# Nanobody mutations against the CRISPR system Cms protein Csm2

Target, Csm2 from Megasphaera: MKDIAREAESVILQLKAENRGKWRLQTNQLRKFLTAVNSLTNHVNVYKAKHPQATELPEELVGEVQFLKVKAAYQAGRFPDVRKFMDACKMEKSITEIGTSIEKYEEFSRYMEALVAYHKYHEGDN

Starting nanobody, numbered sequentially along the chain: QVQLQESGGGLVQPGGSLRLSCAASGSDFIILASGWYRQVPGKERELVATITRYGLTNFADSARGRFTISRGNAKNTVYLQMNNLKPEDTAVYYCWSYFRSGGLSDTWGQGTQVTVSS

Modelled complex:
Amino acid sequence: MKDIAREAESVILQLKAENRGKWRLQTNQLRKFLTAVNSLTNHVNVYKAKHPQATELPEELVGEVQFLKVKAAYQAGRFPDVRKFMDACKMEKSITEIGTSIEKYEEFSRYMEALVAYHKYHEGDN
Amino acid sequence: QVQLQESGGGLVQPGGSLRLSCAASGSDFIILASGWYRQVPGKERELVATITRYGLTNFADSARGRFTISRGNAKNTVYLQMNNLKPEDTAVYYCWSYFRSGGLSDTWGQGTQVTVSS
């Protein structure tokens, strides 16, 4: 967890340094993506409750996980600032590396939470 | 509150090297991220390189492979090592830092001229 938090803050600091003053990540666009992640997290938790010994996601949830790449690409294609964010945090690679693993999905979810928290912290009032 | 002072600019021949330094001074501050930008007259400042407090770096395509960025041991000095310099690298180079000193702020140095010419 310590490395995930450092990585997330470092991404936010990199974006600050690269885009200071002239660029703003729109919070509502990031929030829509995070809503999709939260919904998927709920689905994973329901699956784990029904299959407590499972280490891998069922095919339908794997499809939902990988579809997050489509959602990310769509926003990145429309908004250069979102593209910079998705590139800086290695979003496509992070989602791809989840594969079928419940453990890696949970790491991804924590990474997303950390990104949001540090974005808010460094979005700051000036 | 935090002041940045660049040094190390000058005139150099194509293929040469320069090392720029950016020293931060002030009281009770922590540098969170730093970067080097450059500006040719009539154009906007463009990114050259960034480094975070955790040591993660990024470079513009024009600098990748030729330049490196690092922090000094005390972490209040940032260096830009520029190798294999080309005439198109001629610009005023500015240090930028994002820091915490009570609140969150950023500031620029006054710039240092780099000229690459025969």

All structures and binding outcomes here are computed predictions, not laboratory measurements.

## Y54F+Y98F

Q: The binder's Tyr54 (CDR2) lies against target Arg6, Glu9 and Ser10, hydrogen-bonding to Glu9. Its Tyr98 (CDR3) meets target Leu13, Lys16 and His122, hydrogen-bonding to His122. What happens when both become phenylalanine?

A: Predicted binding is greatly reduced, and the starting design remains the running best. The mutant cannot be placed reliably on the target. At least one lost hydroxyl may matter, but the pair does not reveal which.

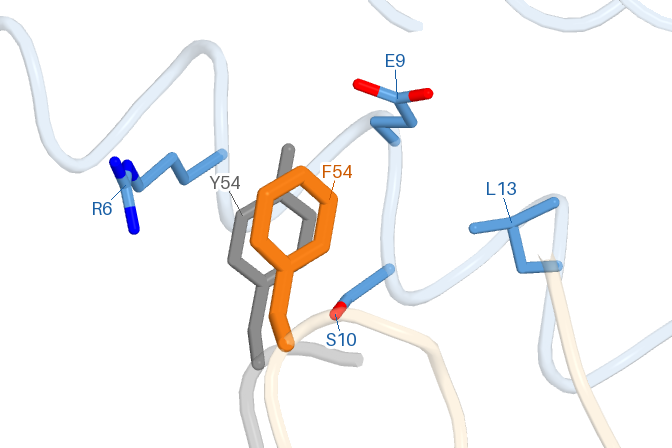
Y54F near target Arg6, Glu9, Ser10 and Leu13, with the old side chain gray, the new one orange and target residues blue. Throughout, dashed lines are the polar contacts of just the one model drawn; a bond that most other predictions lack is treated as absent in the text.

## T52I+L104F

Q: The binder's Thr52 (CDR2) touches target Ser10, Leu13 and Gln14, hydrogen-bonding to Ser10, while Leu104 (CDR3) grazes target Tyr121 and His122. How do larger hydrophobic side chains fare?

A: Predicted binding is improved, making this the running best. Ile52 keeps the same neighbors without the hydrogen bond. Phe104 rests against Tyr121, His122 and Glu123, and its backbone hydrogen-bonds to Glu123. Better nonpolar packing at either site could be responsible.

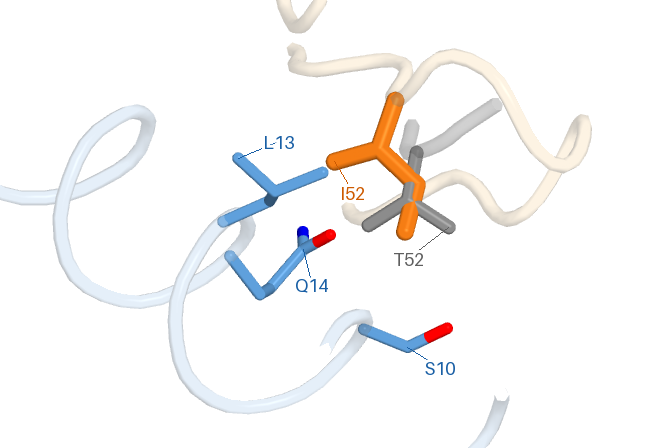
T52I beside target Ser10, Leu13 and Gln14.

## I52S+R53Q

Q: In the binder's CDR2, Ile52 covers target Ser10, Leu13 and Gln14, and Arg53 forms a salt bridge with target Glu9. What do serine and glutamine do here?

A: The pair is expected to hurt badly and is dropped. Ser52 hydrogen-bonds to Ser10 but leaves Leu13 and Gln14, and Gln53 only brushes Glu9 and Leu13. Lost packing and lost charge pairing may both contribute.

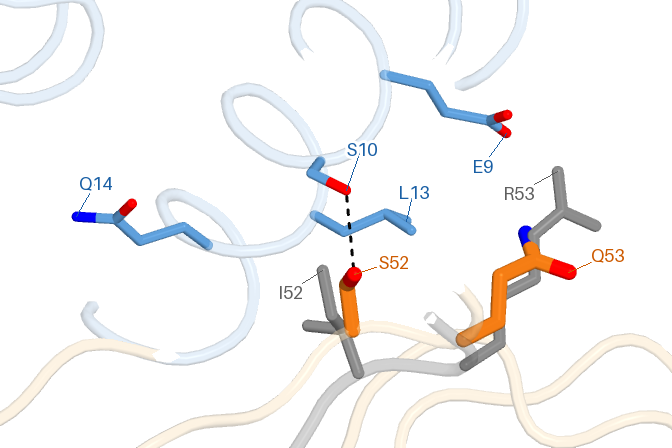
I52S and R53Q with target Glu9, Ser10, Leu13 and Gln14.

## I52S

Q: What if only the binder's Ile52, against target Ser10, Leu13 and Gln14, becomes serine?

A: Predicted binding is reduced, so Ile52 stays. Ser52 hydrogen-bonds to Ser10 and touches Leu13 but misses Gln14, suggesting that bulk is worth more here than a polar bond. The steeper fall in the previous mutant implies that R53Q adds its own cost.

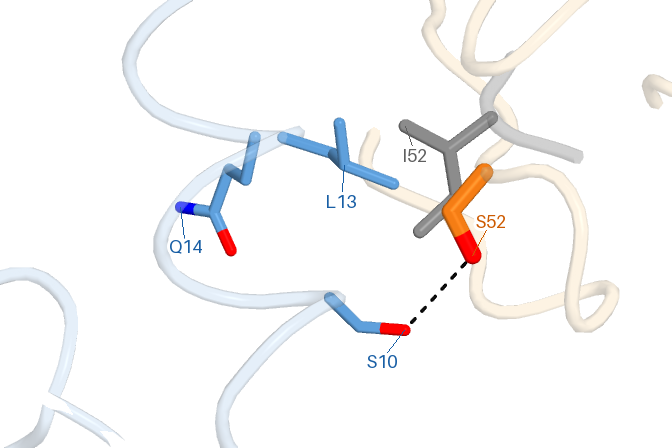
I52S facing target Ser10, Leu13 and Gln14.

## S34T

Q: The binder's Ser34 (CDR1) has no lasting contact with the target. Does threonine make a difference?

A: The mutation is expected to help and joins the running best. Thr34 also stays clear of the target, although binder Trp96 now reaches target Gly21. The added methyl may settle nearby side chains, but direct contacts do not explain the gain.

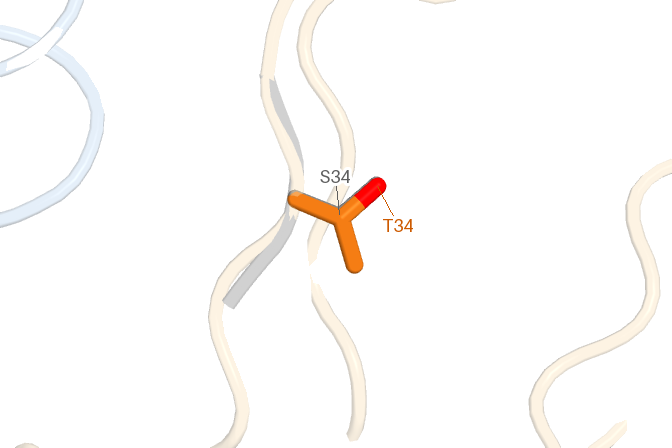
S34T, with no target residue close enough to draw.

## L32V+R100F

Q: The binder's Leu32 (CDR1) lightly touches target Leu13 and His122, and Arg100 (CDR3) hydrogen-bonds to target Tyr121. How does a mutant with valine and phenylalanine do?

A: Predicted binding is sharply reduced, and neither mutation is kept. No dependable bound arrangement emerges. Valine has less reach and phenylalanine cannot make arginine's hydrogen bond, so either could be the cause.

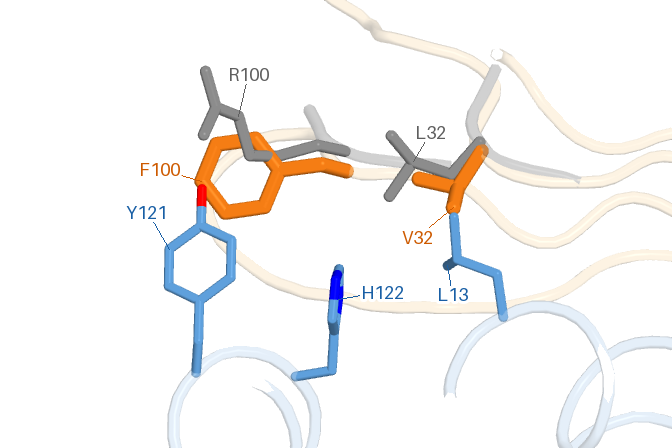
L32V and R100F laid onto the earlier design's pose, near target Leu13, Tyr121 and His122.

## T50A+N58R

Q: In the binder's CDR2, Thr50 hydrogen-bonds to target Gln14 and touches Ala17 and Glu18, while Asn58 hydrogen-bonds to that same Glu18. What follows from alanine and arginine?

A: Predicted binding is reduced, and the running best stands. Arg58 meets Gln14 and forms a salt bridge with Glu18, but Ala50 merely skims Ala17. Binder Tyr37 also loses its hydrogen bond to the Glu18 backbone. The new charge pair apparently cannot offset the disturbance around it.

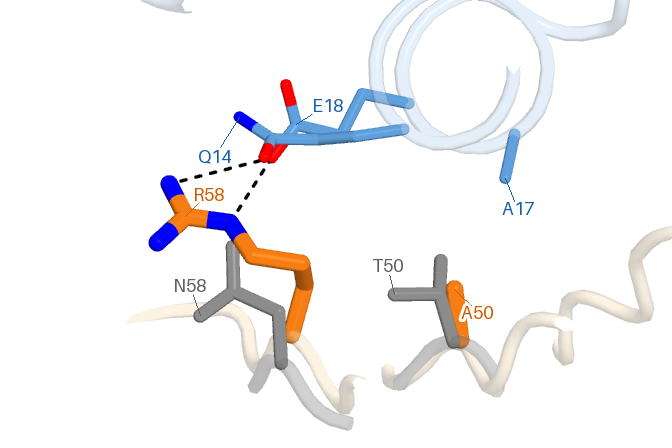
T50A and N58R with target Gln14, Ala17 and Glu18.

## F104R

Q: The binder's Phe104 lies against target Tyr121 and His122. What does arginine do in its place?

A: Predicted binding is essentially unchanged, and Phe104 is retained. Arg104 touches both residues and hydrogen-bonds to the Tyr121 backbone. Its long chain and flat tip can probably stand in for the ring.

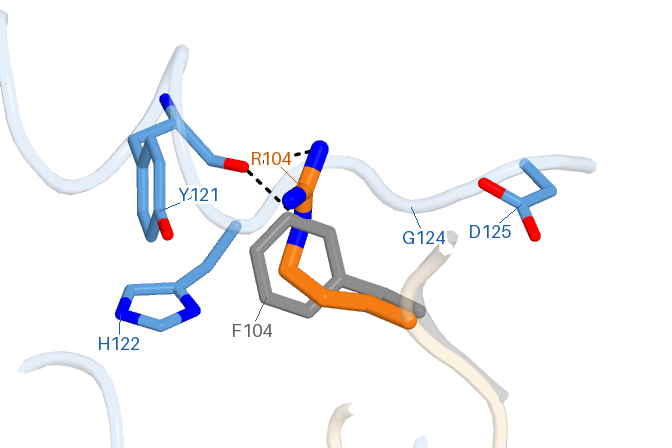
F104R near target Tyr121, His122, Gly124 and Asp125.

## D28S+D106G

Q: The binder's Asp28 (CDR1) makes no consistent target contact, and Asp106 (CDR3) grazes target Arg20. What comes of removing both negative charges?

A: Predicted binding is improved, and the mutant becomes the running best. Ser28 remains off the interface, and Gly106 just brushes target Asn126. Elsewhere, binder Leu32 and Ala33 settle against target Leu13, and binder Tyr37 hydrogen-bonds to the target's Asn19 backbone. The benefit looks indirect, perhaps through loop shape or charge, and cannot be assigned to one mutation.

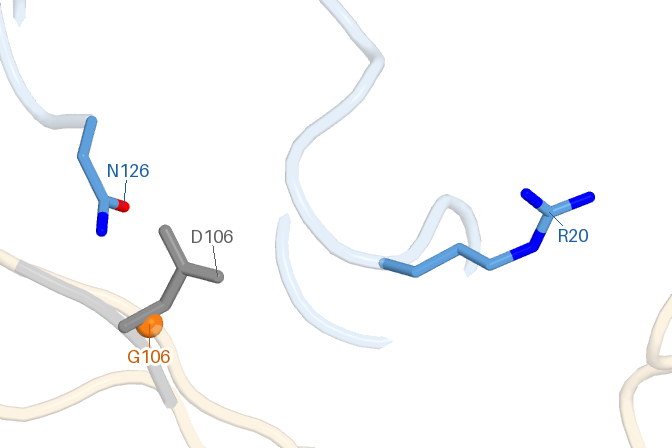
D106G near target Arg20 and Asn126.

## Y98E+S105H

Q: The binder's Tyr98 spans target Leu13, Lys16, His122 and Asp125, hydrogen-bonding to His122. Its Ser105 (CDR3) only just reaches target Asn126. How do glutamate and histidine compare?

A: This mutant is expected to hurt binding severely and is set aside. Glu98 forms a salt bridge with Lys16 but loses tyrosine's other partners, and His105 finds no regular contact. Losing the broad ring is a plausible cause, though S105H may contribute.

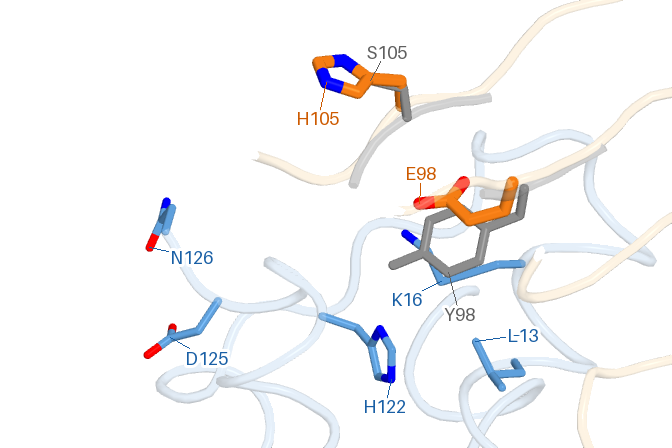
Y98E and S105H with target Leu13, Lys16, His122, Asp125 and Asn126.

## Y54H+F104R

Q: The binder's Tyr54 touches target Arg6 and Glu9, hydrogen-bonding to Glu9, while Phe104 sits on target Tyr121 and His122. What is the effect of histidine and arginine together?

A: Predicted binding is reduced, so neither is carried forward. His54 keeps tyrosine's contacts and adds target Ser10, while Arg104 hydrogen-bonds to Tyr121 but leaves His122. F104R alone was neutral in an earlier design, which points to Y54H or the combination. The contacts offer no clear explanation.

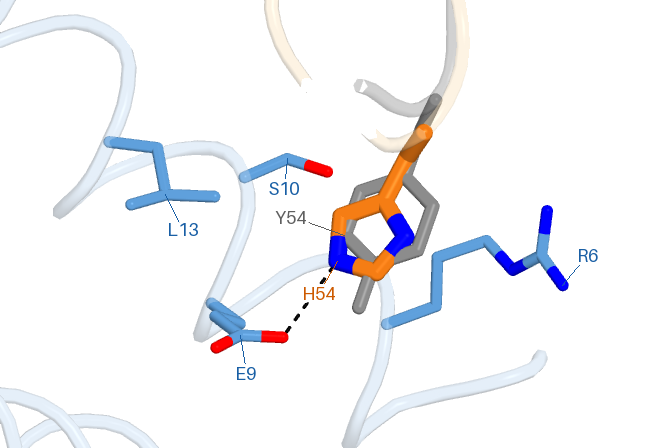
Y54H beside target Arg6, Glu9, Ser10 and Leu13.

## T50S

Q: The binder's Thr50 rests against target Ala17 and Glu18. What happens without its methyl group?

A: Predicted binding is about the same, and Thr50 stays. Ser50 gives up Ala17 but hydrogen-bonds to Glu18, which binder Asn58 now also presses against. These changes seem to balance.

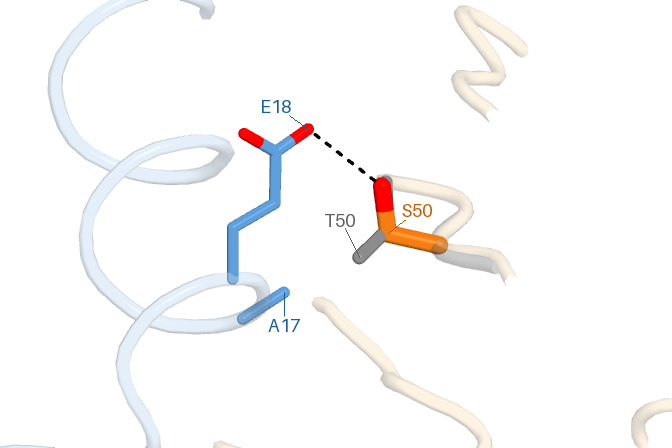
T50S next to target Ala17 and Glu18.

## Y98R

Q: The binder's Tyr98 contacts target Leu13, Lys16, His122 and Asp125. How does arginine suit this mixed patch?

A: A large reduction in binding is predicted, and Tyr98 remains. Arg98 forms a salt bridge with Asp125 and hydrogen-bonds to the His122 backbone, but loses Leu13 and brings positive charge close to Lys16. Together with the glutamate mutant, this suggests that the patch prefers a neutral ring to either charge.

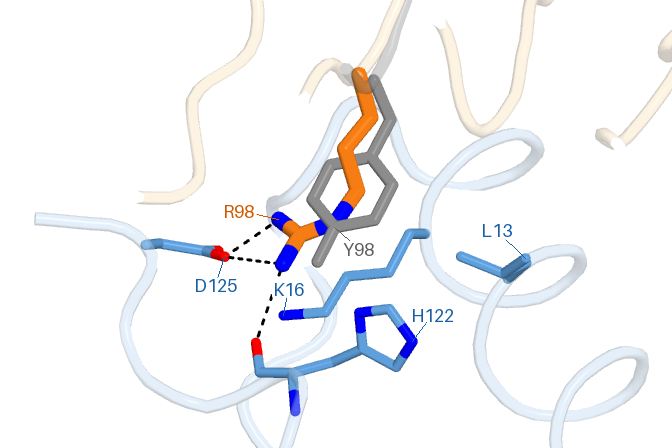
Y98R among target Leu13, Lys16, His122 and Asp125.

## Y54F

Q: The binder's Tyr54 lies along target Arg6 and Glu9, hydrogen-bonding to Glu9. What does removing only this hydroxyl do?

A: Predicted binding is effectively unchanged, and the running best keeps tyrosine. Phe54 touches Arg6, Glu9 and Ser10 without the hydrogen bond, which therefore seems dispensable. That casts suspicion on Y98F, or the pairing, in the first mutant, although the surrounding design has since changed.

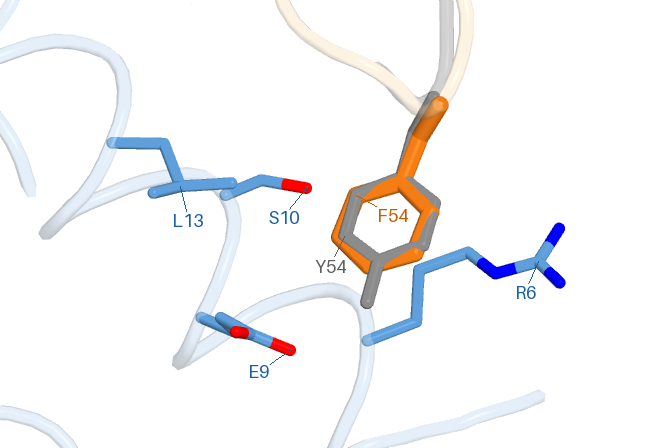
Y54F against target Arg6, Glu9, Ser10 and Leu13.

## G35A

Q: The binder's Gly35 (CDR1) is in faint contact with target Ala17. What does an added methyl do?

A: Predicted binding hardly moves, and the mutation is not adopted. Ala35 fits against Ala17, but binder Ala33 loses target Leu13. One small contact apparently replaces another.

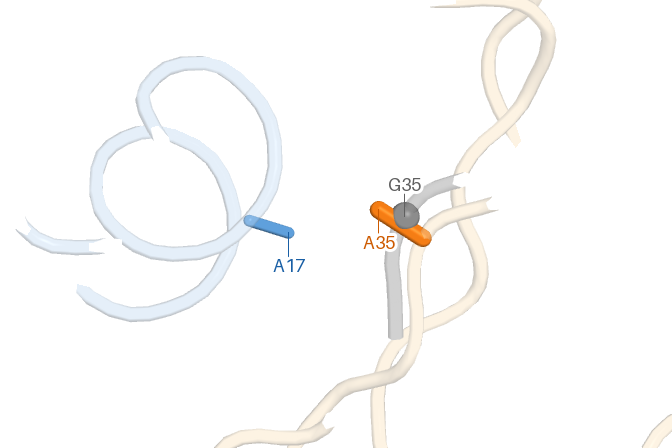
G35A opposite target Ala17.

## Y54R+Y98F

Q: The binder's Tyr54 meets target Arg6 and Glu9, and Tyr98 meets target Leu13, Lys16, His122 and Asp125. They hydrogen-bond to Glu9 and His122, respectively. How do arginine and phenylalanine fare?

A: The pair is expected to hurt, and both tyrosines stay. Arg54 hydrogen-bonds to target Ser10 but leaves Glu9 and sits near the like-charged Arg6. Phe98 keeps most of tyrosine's packing while losing Asp125 and the His122 hydrogen bond. Repulsion, the missing hydroxyl or both may be responsible.

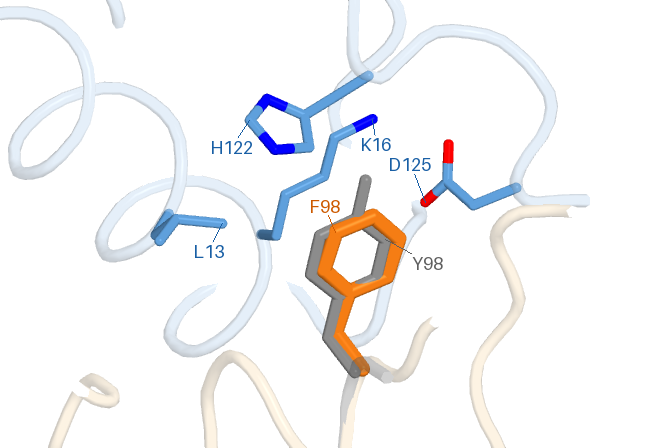
Y98F with target Leu13, Lys16, His122 and Asp125.

## L32G+R53M

Q: The binder's Leu32 and Arg53 both lean on target Leu13. What happens with glycine and methionine?

A: Predicted binding is reduced, leaving the running best in place. Met53 still meets Leu13, but Gly32 scarcely does, and binder Phe104 loses target His122. A new salt bridge from binder Arg100 to target Glu9 does not compensate. Thinner cover over Leu13 or the loss of Arg53's charge could explain the drop.

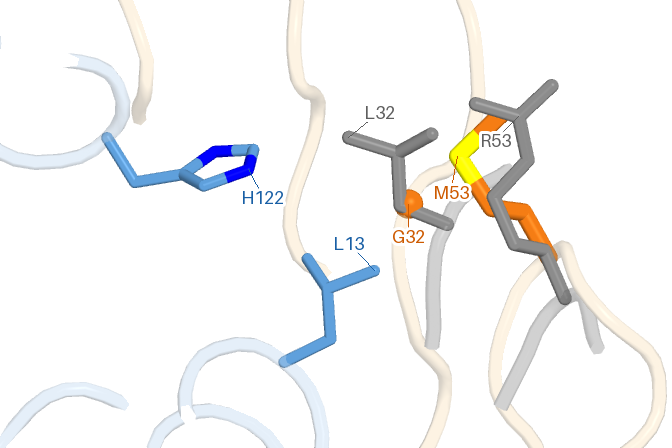
L32G and R53M near target Leu13 and His122.

## G106Y

Q: The binder's Gly106 just grazes target Asn126. What does a large aromatic side chain do here?

A: Predicted binding is more or less unchanged, so Gly106 is kept. Tyr106 contacts target Gly21 and Asn126, but binder Leu32 and Ala33 lose target Leu13, and binder Tyr37 loses its bond to the target's Asn19 backbone. Gains at the edge seem to cancel losses nearer the center.

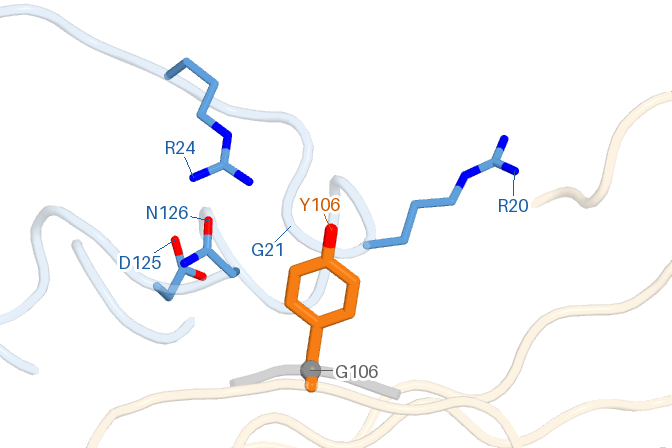
G106Y near target Arg20, Gly21, Arg24, Asp125 and Asn126.

## The overall best design

The best design carries D28S+S34T+T52I+L104F+D106G. Its predicted binding is greatly improved over the start, and its interface is modelled with confidence.

Final sequence: QVQLQESGGGLVQPGGSLRLSCAASGSSFIILATGWYRQVPGKERELVATIIRYGLTNFADSARGRFTISRGNAKNTVYLQMNNLKPEDTAVYYCWSYFRSGGFSGTWGQGTQVTVSS

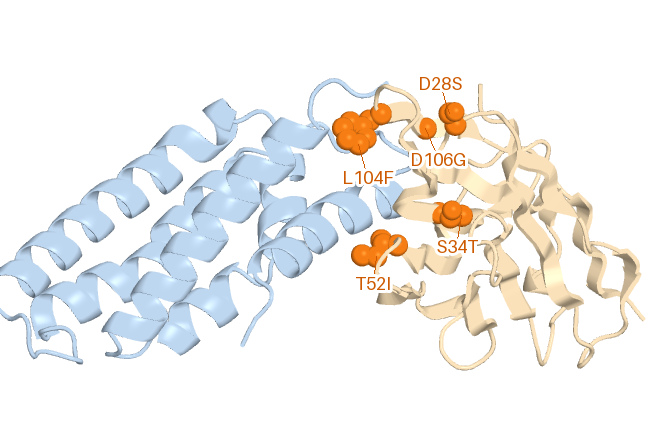
The final complex, with the target pale blue, the binder pale orange and side chains that differ from the start as orange spheres.

## What this target wants from a binder

The predictions favor close packing along the target helix from Arg6 to Asn19, especially around Leu13. Binder Leu32, Ala33, Ile52, Arg53 and Tyr98 all meet that leucine. Position 52 does better with a bulky hydrophobic side chain than with serine. Position 98 is best served by tyrosine, which spans target Leu13, Lys16, His122 and Asp125 and hydrogen-bonds to His122.

Binder Tyr37, Leu47, Thr50, Asn58, Trp96 and Trp108 hold the target's helix end and following loop, from Ala17 to Gly21. Of these, position 50 accepts threonine or serine, while Tyr37, Leu47, Trp96 and Trp108 are untested. Elsewhere on the binder, position 54 accepts tyrosine or phenylalanine, and position 104 phenylalanine or arginine. Thr34 and the Ser28 and Gly106 pair are favored despite making little direct contact.

The predictions argue against charge at binder position 98 and against shrinking Ile52. Replacing Leu32, Arg53, Asn58 or Arg100, or putting histidine or arginine at 54, also looks risky, although that evidence comes only from double mutants. A new salt bridge or edge contact is not expected to help when it costs packing at the center.